Tuning a minibinder against a bacterial transposase

The target, a degenerate transposase from bacteria, or possibly one domain of it: MTIQLSDLGQVYLVCGKTDMRQGIDSLAYLIKSQFNLDPFSGQVYLFCGGRKDRFKALYWDGQGFWLLYKRFENGKLTWPNNEEEVKALTSEQVDWLMKGFSIIPKINVSKSRDFY

The starting binder, 93 residues long: QEEEEDDEEDEEQELLMAEVTAFIDELSEEELDEAFQMLAEENEKAADILSSVKSKGENRLRFMIAMIKGALKQMSREEFLAFKEKFRRRRAQ

Structure prediction before any mutation:
């Protein structure tokens, strides 16, 4: 069984470094207080801390919150550093993220990394 | 240097979060409204959120509980204990 985040709803990436000791309530508060987005919207919100090998996904399913915590056993994530920003991801970008690929197309040494 | 600065759980943080949850879960709706009002008096973000609570309809209570818990869980333990004491004094009057 494979979890497909883009099937749950629009996936939003919270740029920058998030305190990953935070749980559901603190992350929901962060979404509303810092970005004026609704944590009960049914969208998926992604967070990453300083270690860059894991992320949390916050999701309200109509009955309760899910907090999904994925750790990659190989490699590091490339996570946008744009402070105080939230970015909507396409399903293709979500797929790249789940595989540990870069989702930042601005600077690309290989020039084809983001074209899967 | 920047080792695992916020990516790992610890027992003290878990205990604080459990204490906040226990405190909030015992409050009536009226007490929750008062607790949120106290937060809004000292926190501009909470004040902004409080102004949006009325628009939540049937999710108002769930939204309010989540926001209060989230705000309190960002406090230090000393700040949370002070908040609880201030709330209890306010209720006693």

The site centres on a helical stretch of the target running from D25 to Q34. Around it lie the loop residues R21, Q22, F40 and R51 and the strand residues R54, W60 and Y69. The binder meets this surface with its third and fourth helices and an acidic N-terminal loop.

All structures and binding effects here are computed, not measured, and may be mistaken. Each design is made from, and compared with, the best one so far, called the template. Mutations are always in the binder.

1. Q: Is the Q74M variant a weaker or stronger partner for the target? A: Stronger, the prediction suggests. In helix 4, Q74 rests against the target's Y29, and methionine keeps that contact while also reaching S26. A flexible, nonpolar side chain probably suits the aromatic ring better than an amide does. Elsewhere, the binder's D10 settles against the target's R21, and its K56 no longer crowds the like-charged K32. Q74M joins the template.

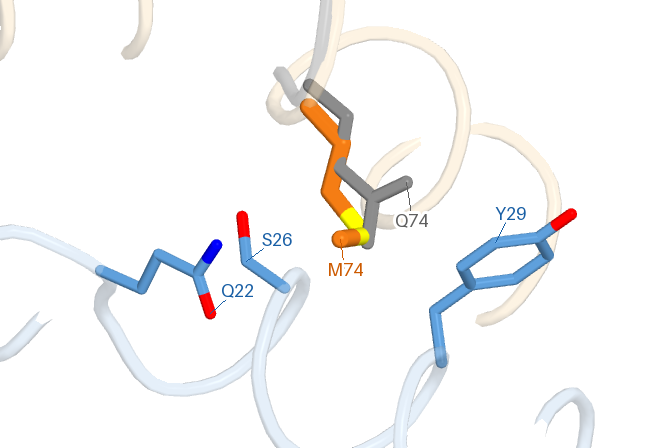
Q74M beside the target's Q22, S26 and Y29, with the old side chain in gray, the new one in orange and target residues in blue. Only one of the repeated predictions is pictured each time, with dashes for its possible hydrogen bonds; the text goes by what most predictions agree on, which may be fewer bonds.

2. Q: Does N59R improve predicted binding, or is it a liability? A: It improves it. Neither asparagine nor arginine at this helix 4 position makes a lasting contact with the target, so the contacts don't explain the gain. Arginine favors helices more than asparagine does, which might steady this part of the binder. N59R is carried forward.

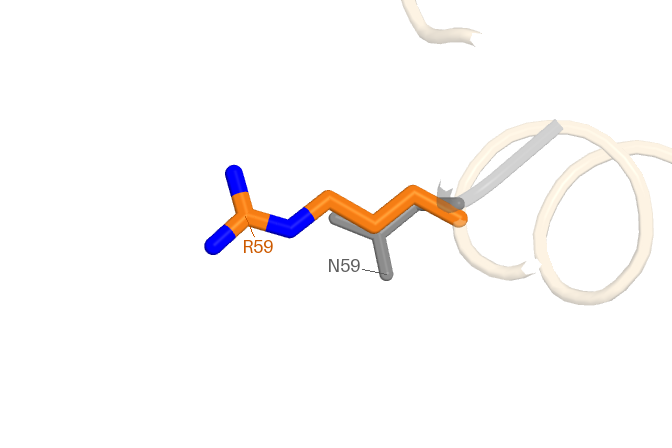
N59R, with no target residue near enough to be drawn.

3. Q: Is the pair D10E and R62I expected to be affinity-enhancing or affinity-reducing? A: Expected to be neither. In the N-terminal loop, D10 lies against the target's R21, which glutamate only grazes. In helix 4, R62 spans the target's F40 and W60, while the shorter isoleucine reaches F40 alone. These contacts may be dispensable, or the two mutations may offset each other. The template is unchanged.

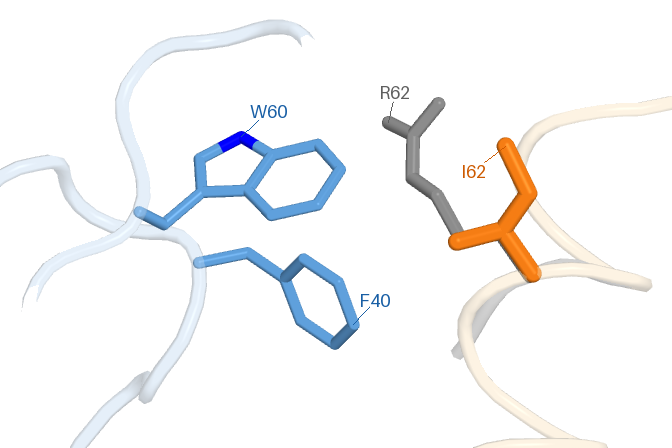
R62I with the target's F40 and W60.

4. Q: Where does the K69Q variant stand relative to the template in predicted binding? A: Far behind. Lysine and glutamine at this helix 4 position both lie against the target's D25, but only lysine brings a positive charge to that acid. Losing the attraction is the likely cost, and a new hydrogen bond from the binder's K45 to the target's Q34 does not make up for it. K69 stays.

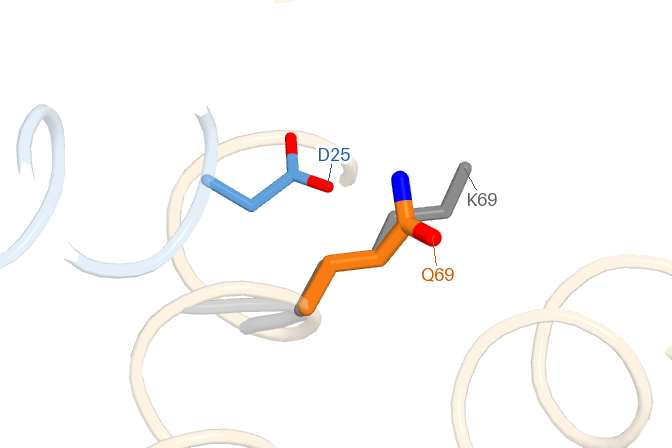
K69Q with the target's D25.

5. Q: Does I49V make a weaker or stronger partner in the model? A: Apparently neither. From helix 3, I49 touches the target's Y29, K32 and S33. Valine, one carbon smaller, keeps only the last two. The binder's K45 also slips off S33, while its D7 gains contact with the target's M20. A slightly smaller nonpolar side chain seems sufficient here, but the template keeps isoleucine.

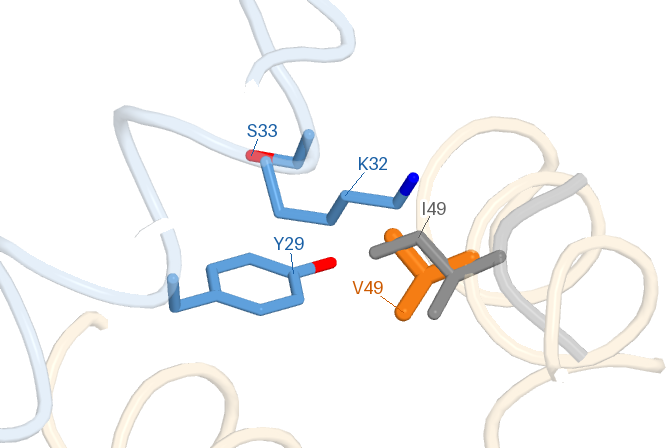
I49V with the target's Y29, K32 and S33.

6. Q: Is I49D predicted to improve binding, or is it a liability? A: It's a severe liability. The binder can no longer be placed on the target with confidence, so there are no new contacts to read. Since valine is tolerated, the likely trouble is a short, charged group in a spot where isoleucine covers the ring of Y29 and the stem of K32 on the target. The mutation is dropped.

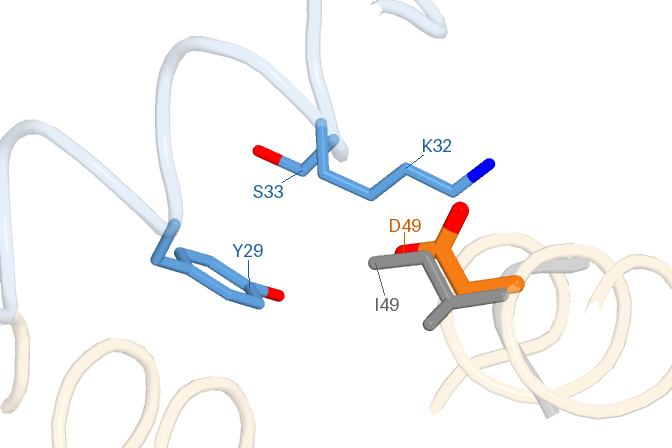
I49D with the target's Y29, K32 and S33.

7. Q: Is E5I expected to raise or lower affinity? A: Expected to do neither. E5, in the N-terminal loop, has no stable partner on the target, and isoleucine only brushes the target's R51. A nonpolar side chain seems to find little to bury itself against here. The template keeps E5.

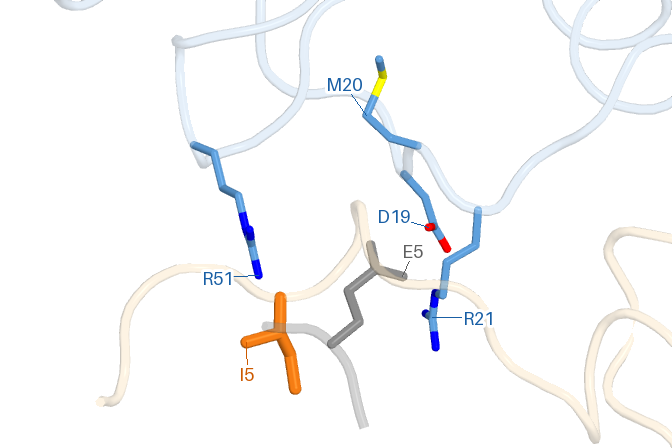
E5I with the target's D19, M20, R21 and R51.

8. Q: How does the E4S variant compare with the template in computed binding? A: Level with it. E4, in the same loop, makes glancing contact with the target's R51, and the small, neutral serine makes no consistent contact at all. So loose an encounter between opposite charges is probably worth little. E4S is not kept.

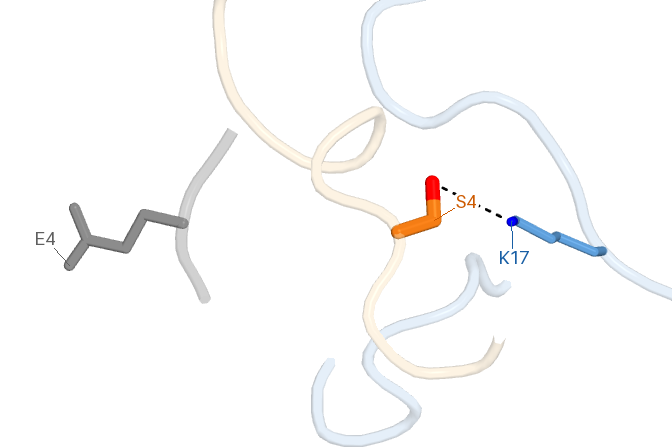
E4S and the target's K17, with the old binder laid onto the new pose.

9. Q: Is the E3Q variant modelled as a weaker or stronger partner? A: Neither, it appears. E3 sits near the tip of the loop, with no regular hold on the target. Glutamine removes the charge while keeping the size, and just skims the target's K17. This charge also looks dispensable, and the template stays as it is.

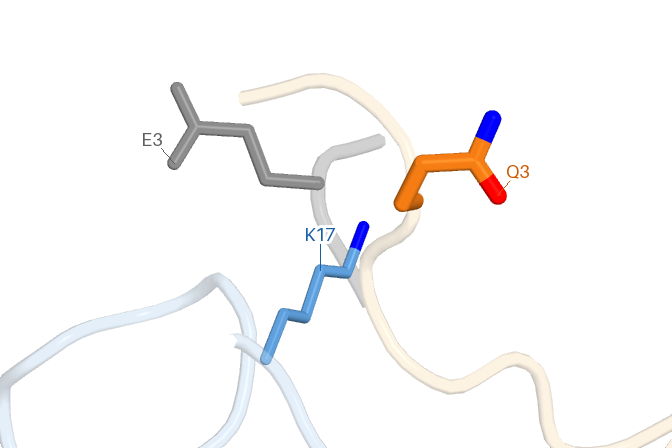
E3Q and the target's K17, with the old binder overlaid on the new pose.

10. Q: Does E5D help predicted binding, or hurt it? A: Neither; it's neutral. Aspartate keeps the charge on a shorter side chain and grazes the target's R51, where glutamate has no settled contact. With isoleucine doing equally well, position 5 seems to care little about side-chain chemistry. E5 remains.

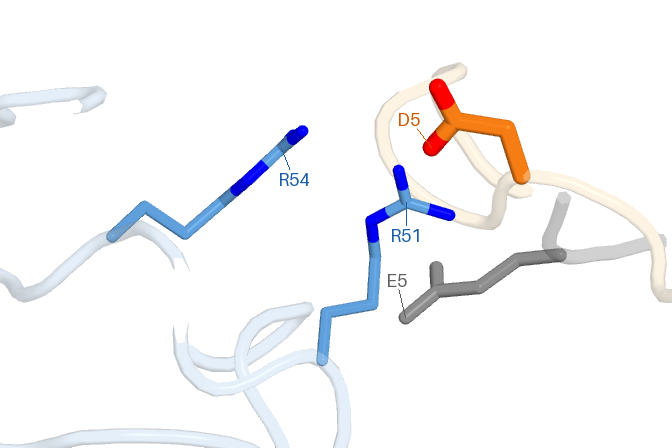
E5D and the target's R51 and R54, with the old binder superimposed on the new pose.

11. Q: Are Q13Y and A66T together expected to be affinity-enhancing or affinity-reducing? A: Expected to be enhancing. In helix 1, Q13 only brushes the target's R21 and Q22, whereas tyrosine sits firmly against R21. Aromatic rings often pair well with arginine's flat, charged end. In helix 4, threonine keeps alanine's contact with the target's F40 and offers a little more bulk. The binder's M74 now reaches Q22 as well. Either mutation could be responsible, and both enter the template.

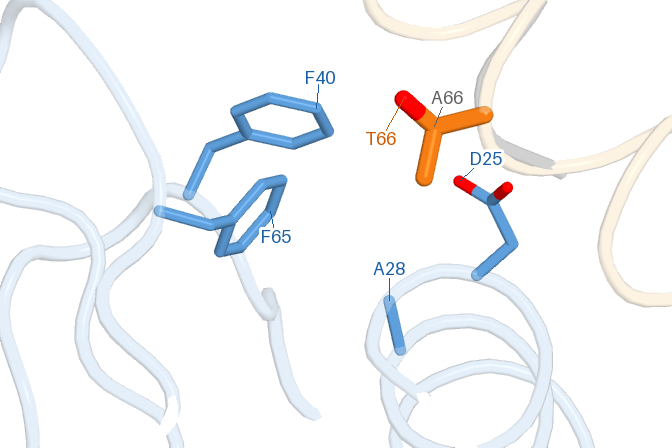
A66T with the target's D25, A28, F40 and F65.

12. Q: Where does the prediction place E8G relative to the template? A: About level. In the template, the loop residue E8 forms a salt bridge with the target's R54, and both touches and hydrogen-bonds to its Y69. Glycine gives all of this up at no clear cost. Perhaps exposed polar contacts from a mobile loop gain little over contact with water. The template retains E8.

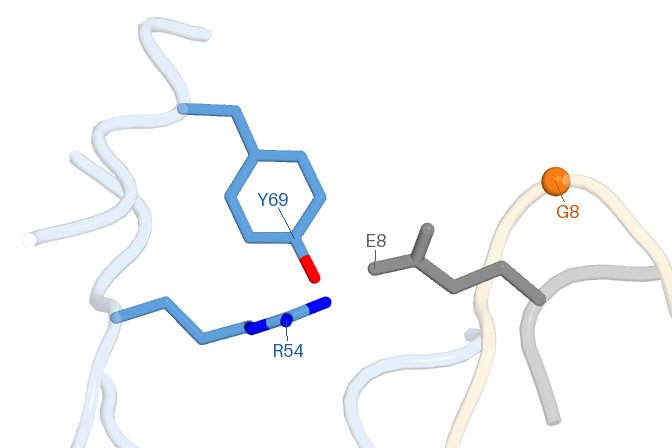
E8G with the target's R54 and Y69.

13. Q: Is the variant with K45E and I49E a weaker or stronger partner? A: Much weaker, by the prediction. In helix 3, K45 leans on the target's S33, while E45 only skims K32 and S33. E49 forms a salt bridge with K32 but loses isoleucine's contacts with Y29 and S33. The result echoes I49D and suggests that a charge pair cannot replace nonpolar packing at 49, though K45E may share the blame. Both are discarded.

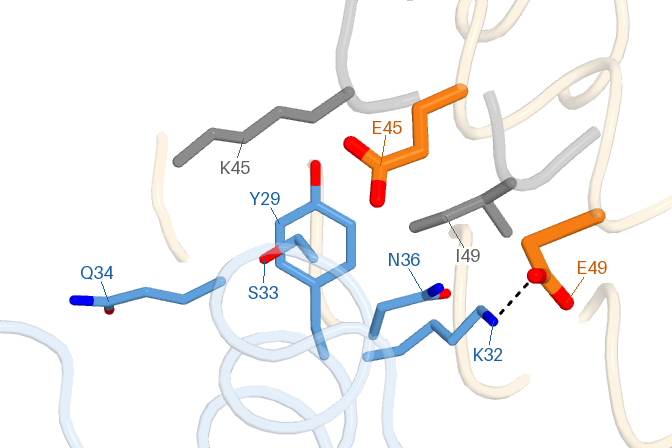
K45E and I49E with the target's Y29, K32, S33, Q34 and N36.

14. Q: Does K45H improve modelled binding, or is it a liability? A: Neither; it's neutral. Histidine rests against the target's S33 as lysine does, and adds a hydrogen bond to that residue's backbone. Since histidine is mostly uncharged, position 45 appears not to need a full positive charge. The template keeps lysine.

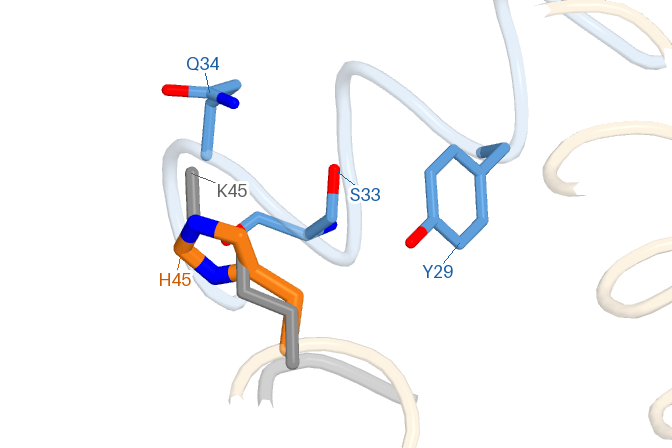
K45H with the target's Y29, S33 and Q34.

15. Q: Is the combination of Y13W and A46Q expected to enhance or reduce affinity? A: Expected to reduce it. Tryptophan lies against the target's R21, as tyrosine does. In helix 3, A46 scarcely reaches the target's Y29, while glutamine presses against it and forms a hydrogen bond. However, the binder's K45 loses its contact with S33. The extra bulk may shift the fit, but the loss cannot be assigned to either mutation alone. Neither is kept.

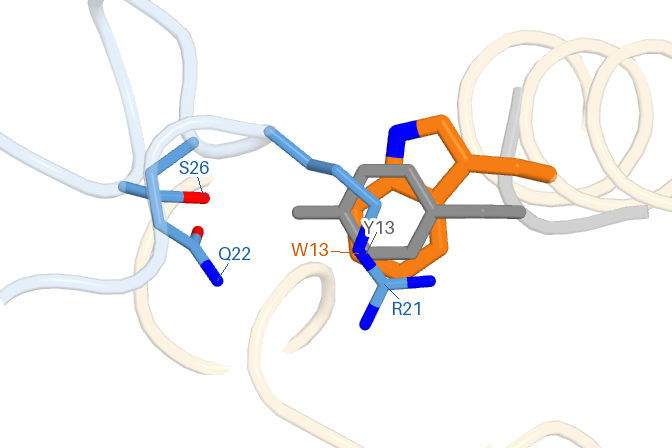
Y13W with the target's R21, Q22 and S26.

16. Q: Where does the E8K variant stand against the template in predicted binding? A: Level with it. Reversing the charge removes the salt bridge to the target's R54 and the contacts with its Y69, and lysine merely grazes R21. As with glycine, those interactions seem to contribute little. E8 stays in place.

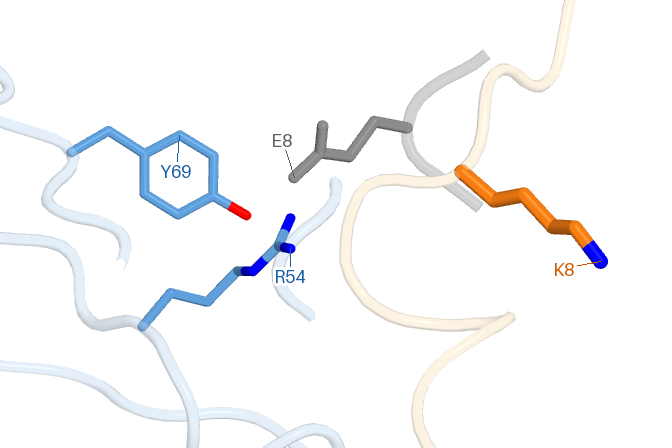
E8K with the target's R54 and Y69.

The best design overall is design 11, which carries Q13Y, N59R, A66T and Q74M. It is predicted to bind far better than the starting binder, and its interface is modelled with confidence.

Its sequence: QEEEEDDEEDEEYELLMAEVTAFIDELSEEELDEAFQMLAEENEKAADILSSVKSKGERRLRFMITMIKGALKMMSREEFLAFKEKFRRRRAQ

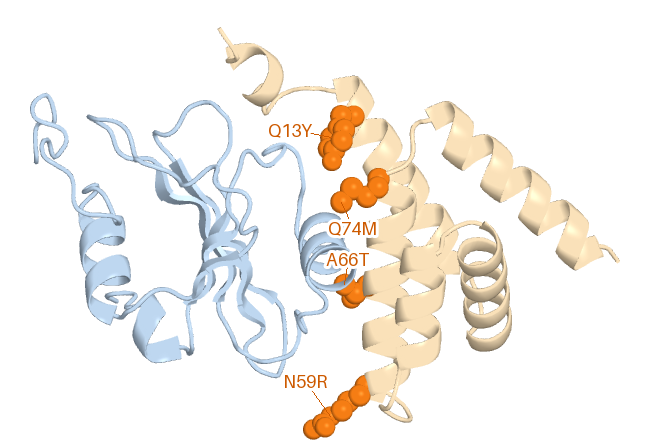
The whole final complex, with the target in pale blue, the binder in pale orange and the side chains that differ from the start as orange spheres.

So what does this target want? The predictions favor nonpolar cover for its Y29 and neighbouring residues, supplied by the binder's I49, M67, A71 and M74. Methionine beats glutamine at 74, and valine will do at 49. The target's F40 is covered by the binder's R62, F63 and T66, although only position 63 of these three goes untested.

The predictions also favor positive charge facing the target's D25. K69 matters greatly, and K73 forms a salt bridge there, though it is never varied. Arginine is preferred to asparagine at 59 for reasons the contacts leave open. Tyrosine at 13, against the target's R21, is favored together with threonine at 66.

The N-terminal positions 3, 4, 5 and 8 tolerate every substitution tried, and 45 accepts histidine. The changes to avoid, on these predictions, are an acidic side chain at 49, loss of the lysine charge at 69, and the bulkier pairing of W13 with Q46.